# Shaping a minibinder for a Vibrio vulnificus recombinase

Our target is a recombinase family protein from Vibrio vulnificus.

Target sequence: MKLGLIADDRDRDIQMRALCPVCDEVVVGDMTLLLSRLSPSDVVLVWRIDKLGRSLDELSKRIKDVHSAGAEVRFLHEHVSSRDLEVSQLIEVMRKLEV

Starting binder: MKKKKKISEEVLFELFTKYIEKLRELKKALKENIEEFAEGYGFDLSGEGGGESEEDEETEEEKQERFKRLYRLLVKKAIKRFEEEIKELKEKQ

The two are predicted to dock like this:
Amino acid sequence: MKLGLIADDRDRDIQMRALCPVCDEVVVGDMTLLLSRLSPSDVVLVWRIDKLGRSLDELSKRIKDVHSAGAEVRFLHEHVSSRDLEVSQLIEVMRKLEV
Amino acid sequence: MKKKKKISEEVLFELFTKYIEKLRELKKALKENIEEFAEGYGFDLSGEGGGESEEDEETEEEKQERFKRLYRLLVKKAIKRFEEEIKELKEKQ
Repeated sequence: MKLGLIADDRDRDIQMRALCPVCDEVVVGDMTLLLSRLSPSDVVLVWRIDKLGRSLDELSKRIKDVHSAGAEVRFLHEHVSSRDLEVSQLIEVMRKLEV
Repeated sequence: MKKKKKISEEVLFELFTKYIEKLRELKKALKENIEEFAEGYGFDLSGEGGGESEEDEETEEEKQERFKRLYRLLVKKAIKRFEEEIKELKEKQ
């Protein structure tokens, strides 16, 4: 199942246009609700990386929570997945340098 | 007592996004170059030991493995540069 997560910010309309056609369900702003609906092998679609989190801590936590549910996050604008090497390693560098 | 280095979250996210976008572009270019090697050549990455014999035919699995290996090297280089930029930013403050 493909679930879209939309940040409830000034870019809501463009996120809706990008995600609604390709997702089975869309959730606005409620990460807890999104996580409660995840099953293993589901995909969370997010328009841009900064729409999943506003800080490194939030981004890392949300990715970790999605992975714990057996799912992954796919970022449409960047064309990357949360399980891709470039994403995980860049986040790890930032965590290691305690930014 | 050591001076604490600070870096703005906005700058950090911009740098992170910059590197993700750059790697996405390099990934796409690498995919195109691998296909060109299957048909001819024109790909030149200095420092790689991956000289290609003409006419050698790779299976699809071998092409995928070579792509993964080369992209892994590109990611390593980008990660190292990203780390250096963060350290430089910390030193400026």

Every structure and outcome we discuss is a computed prediction, and none has been checked by experiment.

## Step 1

We begin with four binder swaps: lysine 4 to leucine, isoleucine 20 to leucine, leucine 23 to methionine and glutamate 83 to alanine. Lys4, in a loop, has no lasting contact. On the first helix, Ile20 rests against target Ile49, Glu78, Val80, Glu86, Val87 and Leu90, while Leu23 grazes Glu86. On the second, Glu83 meets target Val93.

The design ranks better and becomes the running best. Leu4 stays clear, Leu20 gives up target Ile49 and Val87, and Ala83 skims Val93 and Leu97. Met23 now reaches both Glu86 and Leu90. Its longer, flexible chain may help, though we cannot divide the credit.

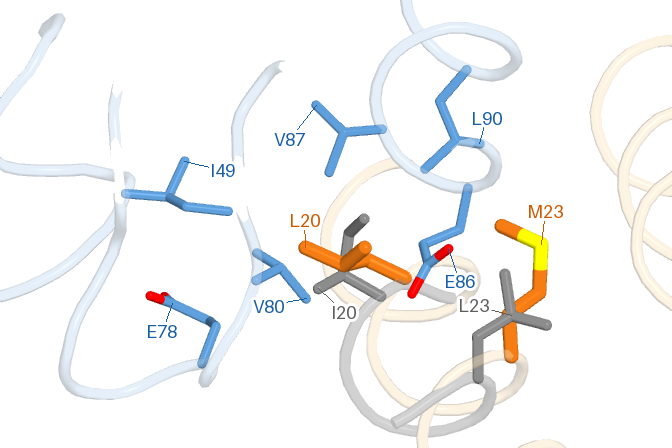
Isoleucine 20 to leucine and leucine 23 to methionine near target Glu78, Val80, Glu86 and Leu90, with old side chains gray, new ones orange and target residues blue. Dashes in these pictures mark polar contacts in a single prediction; a bond that most other predictions lack is treated as absent in the text.

## Step 2

Next come isoleucine 7 to lysine and phenylalanine 13 to serine. Ile7 is in a loop, without steady contact; Phe13, on the first helix, covers target Ile49, Asp50 and Arg54 through Leu56.

The ranking holds level, so we keep the running best. Lys7 finds no partner, and Ser13 only brushes target Leu56. Apparently the ring is dispensable, despite its broad footprint.

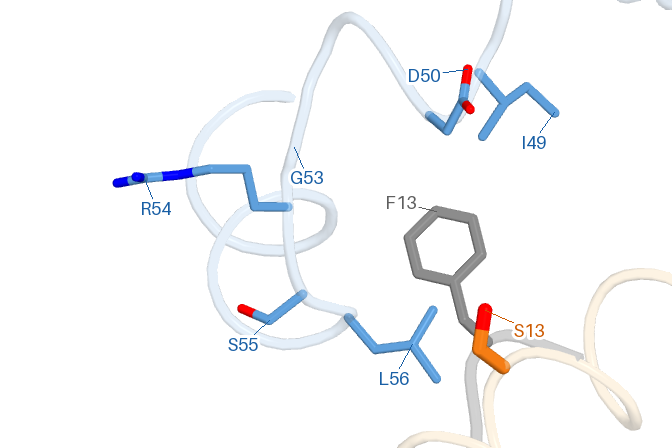
Phenylalanine 13 to serine beside target Ile49, Asp50, Arg54, Ser55 and Leu56.

## Step 3

Now take phenylalanine 13 to valine, phenylalanine 16 to tyrosine, alanine 83 to isoleucine and lysine 90 to isoleucine. Phe13 covers the patch we just saw, and Phe16 nestles among target Ile49, Leu56, Leu59, Leu90, Ile91 and Met94. Ala83 skims target Val93 and Leu97, and Lys90 hydrogen-bonds to Leu97's backbone.

Again the rank is about the same, and nothing is kept. The binder shifts: Val13 meets target Arg48 and Asp50, Tyr16 hydrogen-bonds to Asp50's backbone, and Ile83 touches Val93. Binder Ile90 loses contact. Gains and losses may cancel.

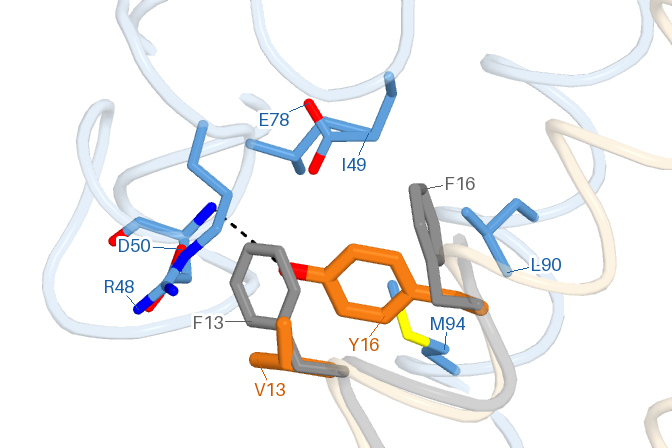
Phenylalanine 16 to tyrosine and phenylalanine 13 to valine near target Arg48, Ile49, Asp50 and Met94, with the old binder laid onto the new pose.

## Step 4

On the first helix, we have glutamate 9 to glutamine and threonine 17 to serine. Glu9 touches target Ser55 and hydrogen-bonds to Leu56's backbone, close to Asp57. Thr17 has no regular partner.

The modelled interaction gets stronger, and both swaps stay. Gln9 preserves those contacts, while Ser17 lightly touches target Ile49 and Glu78. Removing a negative charge beside Asp57 plausibly eases repulsion, although serine may contribute.

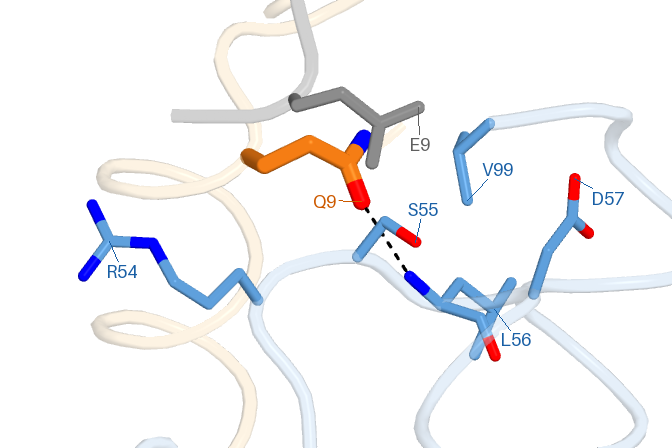
Glutamate 9 to glutamine beside target Ser55, Leu56 and Asp57.

## Step 5

Consider arginine 24 to aspartate with isoleucine 79 to phenylalanine. Arg24, on the first helix, leans on target His79; Ile79, on the second, meets target Gln89, Leu90 and Val93.

This ranks far worse and is dropped. No reliable binding arrangement emerges, so we can only speculate: aspartate may repel target Glu78, or the ring may crowd the target's helix.

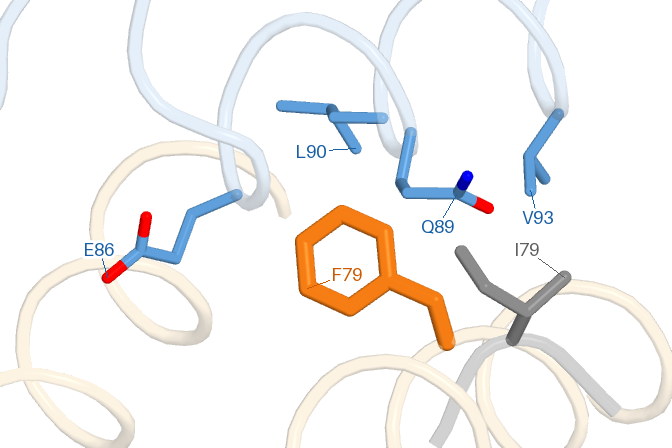
Isoleucine 79 to phenylalanine near target Gln89, Leu90 and Val93.

## Step 6

Here the swaps are lysine 5 to arginine, in the loop away from the interface, and arginine 24 to histidine, against target His79.

The pair is computed to be favorable, giving a new running best. Arg5 makes no steady contact, and His24 still meets His79. Nearby, binder Ser17 and Glu21 settle against target Glu78, and Glu21 hydrogen-bonds to His77. Perhaps the more compact histidine lets this stretch fit better.

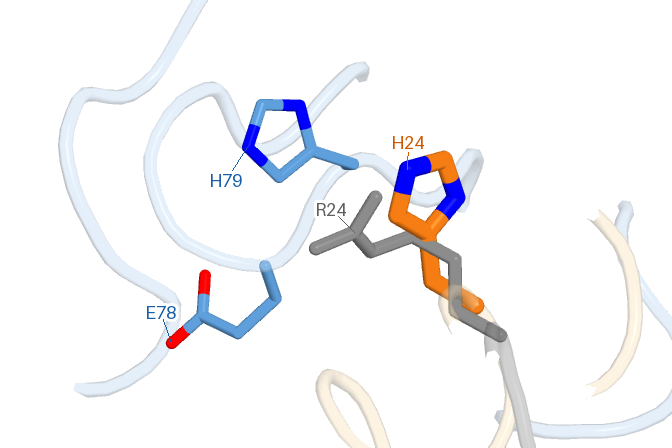
Arginine 24 to histidine beside target Glu78 and His79.

## Step 7

We turn to methionine 23 to tryptophan and valine 75 to glutamate. Met23 lies against target Glu86 and Leu90, while Val75, on the second helix, grazes Gln89.

The modelled interaction gets much weaker, and we discard both. The new side chains keep the same partners, but binder Tyr71 loses its hydrogen bond to target Glu86. Either tryptophan's bulk or an added negative charge could disturb that corner.

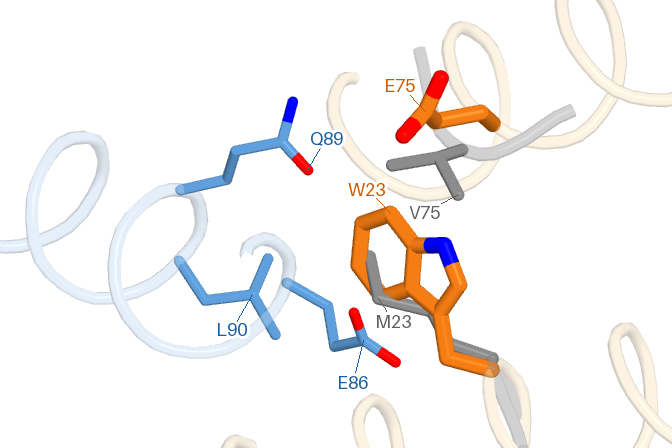
Methionine 23 to tryptophan and valine 75 to glutamate near target Glu86, Gln89 and Leu90.

## Step 8

What about glutamine 9 to serine and phenylalanine 82 to tyrosine? Gln9 contacts target Ser55 and Leu56. Phe82, on the second helix, covers target Leu90, Val93 and Met94.

These are computed to be strongly unfavorable and are left behind. Ser9 hydrogen-bonds to target Arg54's backbone instead, and Tyr82 loses Val93. A hydroxyl may sit poorly on this greasy patch, though serine could share the blame.

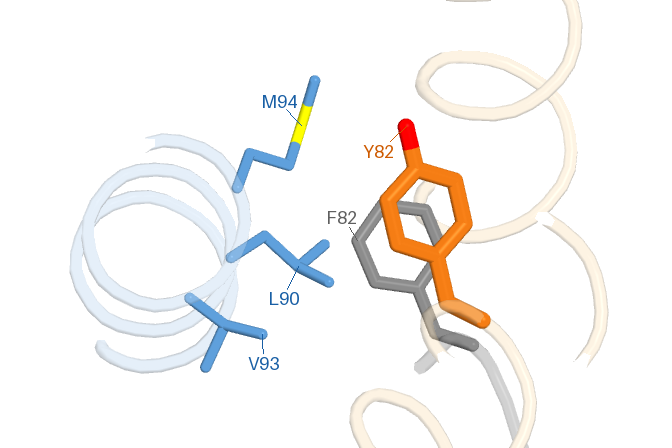
Phenylalanine 82 to tyrosine against target Leu90, Val93 and Met94.

## Step 9

This step pairs glutamate 21 to aspartate with phenylalanine 82 to glutamine. Glu21, on the first helix, touches target His77 and Glu78, hydrogen-bonding to the histidine. Phe82 covers its hydrophobic patch.

The result ranks much worse, so the running best stands. The model cannot place the binder with confidence. A polar amide against nonpolar side chains is one suspect; aspartate's shorter reach is another.

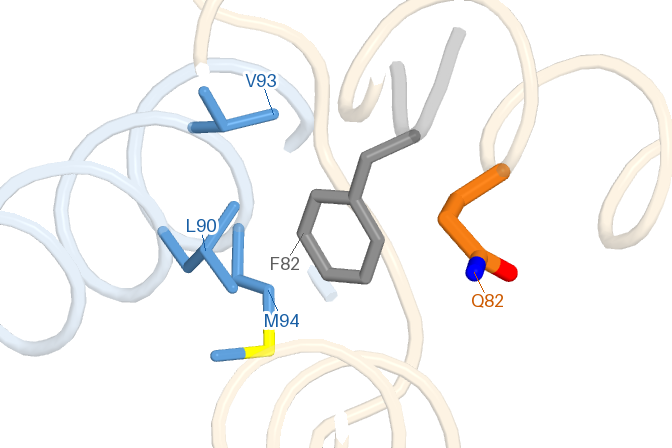
Phenylalanine 82 to glutamine near target Leu90, Val93 and Met94, with the variant laid onto the earlier design's pose.

## Step 10

Now we have methionine 23 to histidine and isoleucine 79 to lysine. Met23 spans target Glu86 and Leu90, and Ile79 currently touches Gln89.

The modelled interaction weakens sharply, and neither is kept. No dependable pose remains. Both swaps put polar groups beside the target's largely nonpolar helical face, which may be costly.

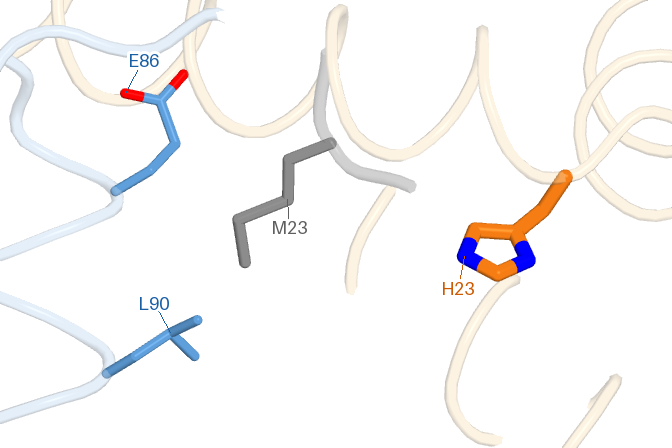
Methionine 23 to histidine near target Glu86 and Leu90, with the variant laid onto the earlier design's pose.

## Step 11

Next is a single swap, leucine 12 to tyrosine, on the first helix. Leu12 touches target Met94 and Val99.

It ranks better, and we carry it forward. Tyr12 retains only Val99, but binder Ile86 now reaches that valine too, and binder Lys90 gains a hydrogen bond to target Glu98's backbone. The benefit belongs to tyrosine, and may come from holding the target's tail against the second helix.

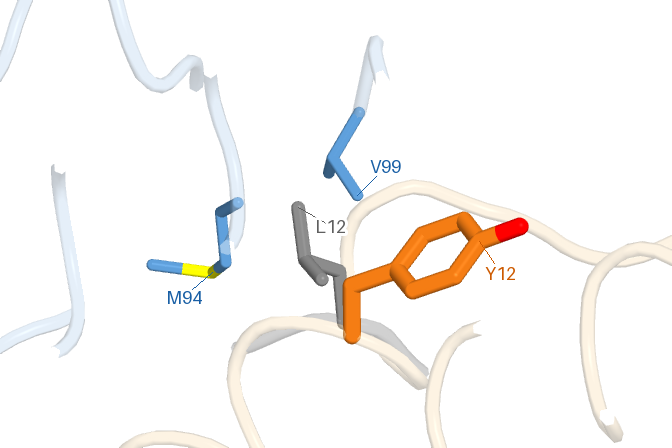
Leucine 12 to tyrosine beside target Met94 and Val99.

## Step 12

Take glutamate 21 to leucine on its own. Glu21 hydrogen-bonds to target His77 and rests against Glu78.

The rank is essentially unchanged, and glutamate stays. Leu21 only skims target His77, Glu78 and His79. The hydrogen bond seems expendable, perhaps because losing it also removes a negative charge beside Glu78.

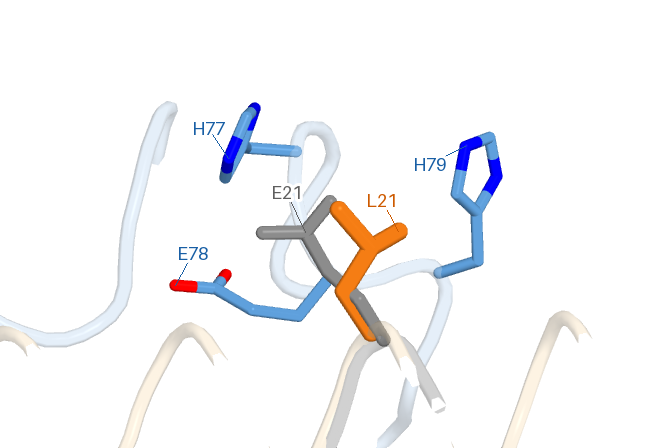
Glutamate 21 to leucine near target His77, Glu78 and His79.

## Step 13

Here we combine methionine 23 to histidine with phenylalanine 82 to valine. Both original residues touch target Leu90, with Met23 also meeting Glu86, and Phe82 meeting Val93 and Met94.

The combination is computed to be highly unfavorable and is set aside. Its placement is uncertain. Valine may be too short to cover the patch, but His23 also featured in step 10 and could be responsible.

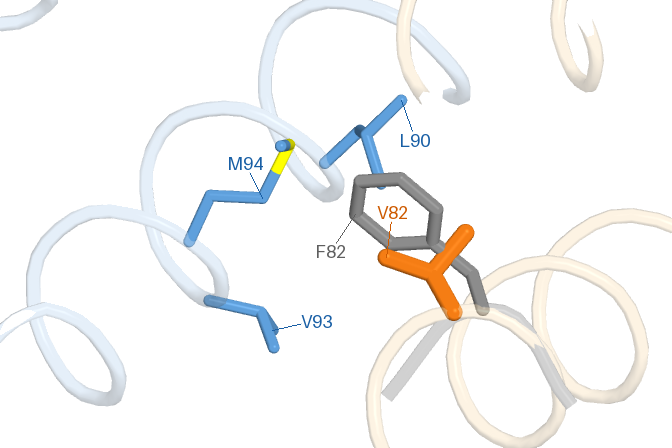
Phenylalanine 82 to valine near target Leu90, Val93 and Met94.

## Step 14

Four swaps arrive together: glutamate 10 to glutamine, tyrosine 19 to phenylalanine, leucine 20 to methionine and isoleucine 79 to valine. On the first helix, Glu10 grazes target Arg10, Tyr19 grazes Leu90, and Leu20 sits among Glu78, Glu86, Val87 and Leu90. Ile79 meets target Gln89.

Together they rank far worse, and none survives. We get no trustworthy pose, leaving no contacts to explain why such conservative swaps cost so much.

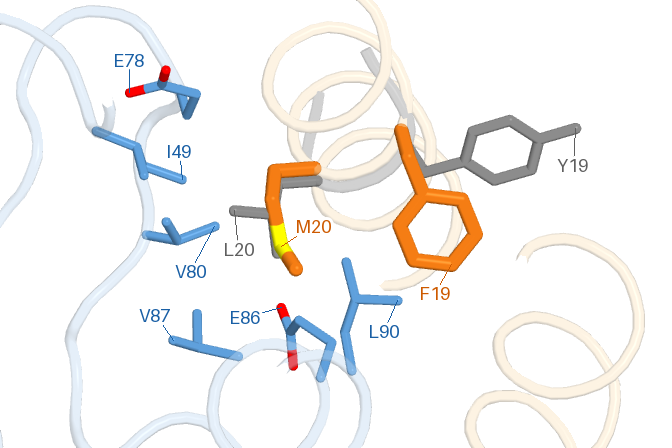
Leucine 20 to methionine and tyrosine 19 to phenylalanine near target Glu78, Glu86, Val87 and Leu90.

## Step 15

Now consider phenylalanine 82 to leucine alone, where the ring covers target Leu90, Val93 and Met94.

The modelled interaction is about as strong as before, and we retain phenylalanine. Leu82 holds Leu90 and Met94 while releasing Val93. A sizeable nonpolar side chain appears sufficient, even without a ring.

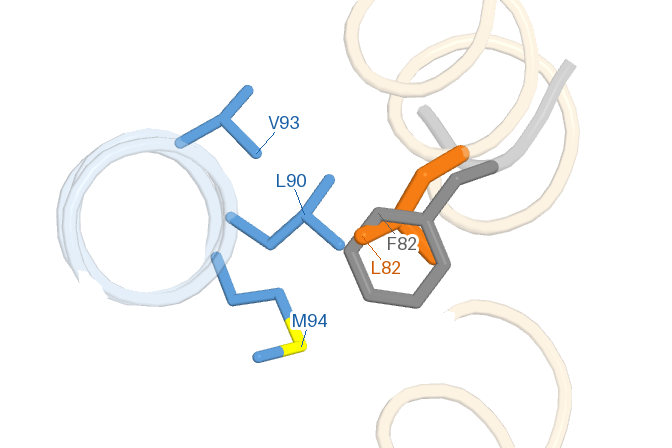
Phenylalanine 82 to leucine against target Leu90, Val93 and Met94.

## Step 16

We pair phenylalanine 16 to leucine with glutamate 21 to leucine. Phe16 sits among target Ile49, Leu59, Leu90, Ile91 and Met94; Glu21 meets His77 and Glu78.

The modelled interaction becomes far weaker, so both are dropped. Leu21 touches the same partners, while Leu16 no longer reaches target Leu59. Since Leu21 alone made little difference, suspicion falls on position 16, where leucine probably underfills the pocket.

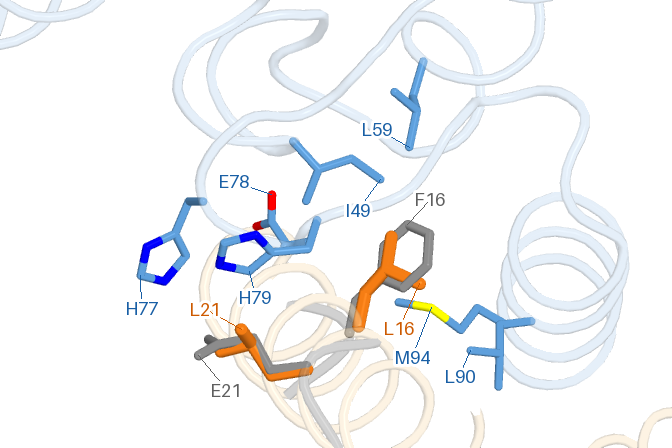
Phenylalanine 16 to leucine and glutamate 21 to leucine near target Ile49, Leu59, His77, Glu78 and Met94.

## Step 17

Look at glutamate 21 to tyrosine with lysine 27 to leucine, both on the first helix. Glu21 hydrogen-bonds to target His77, and Lys27 forms a salt bridge with target Glu86.

This ranks much worse, leaving the running best in place. No convincing arrangement is found. Leucine cannot make the salt bridge, and tyrosine may crowd His77; we cannot separate the two.

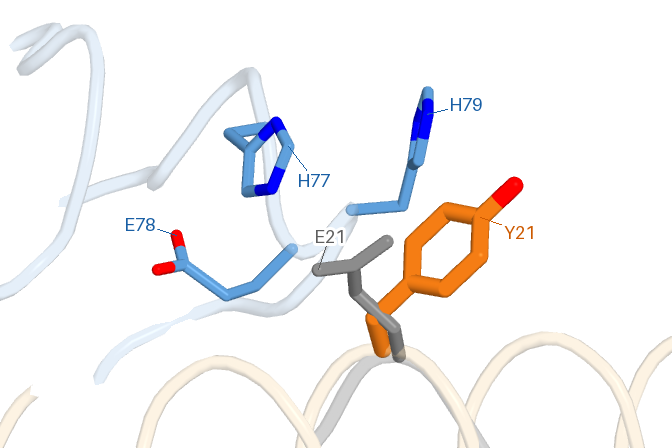
Glutamate 21 to tyrosine near target His77, Glu78 and His79.

## What this target wants

Our best design comes from step 11 and includes the swaps from steps 1, 4 and 6. It ranks far better than the start, with a confidently predicted interface.

Final binder: MKKLRKISQEVYFELFSKYLEKMHELKKALKENIEEFAEGYGFDLSGEGGGESEEDEETEEEKQERFKRLYRLLVKKAIKRFAEEIKELKEKQ

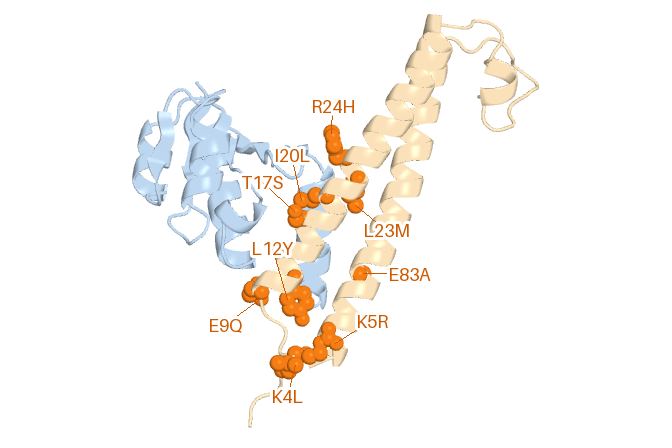
The whole final complex, with the target pale blue, the binder pale orange and side chains that differ from the start as orange spheres.

The predictions favor a hydrophobic center around target Ile49, Leu59, Leu90, Ile91, Val93 and Met94. That means an aromatic ring at binder position 16, phenylalanine or leucine at 82, and the nonpolar Leu20 and Met23 alongside. Tyrosine at 12 is favored against the target's tail.

Around the rim, the predictions favor polar partners: binder Tyr71 and Lys27 for target Glu86, Ser17 for Glu78, His24 for His79, and Lys90 for the tail's backbone. Neutral glutamine at 9 seems to suit the neighborhood of target Asp57. Position 13 is forgiving, and 21 accepts leucine.

The modelled results argue against shrinking Phe16, putting polar or small residues at 82, placing histidine or tryptophan at 23, replacing Ile79 or Lys27, and adding acidic residues at 24 or 75. These warnings come from combined swaps, so each remains provisional.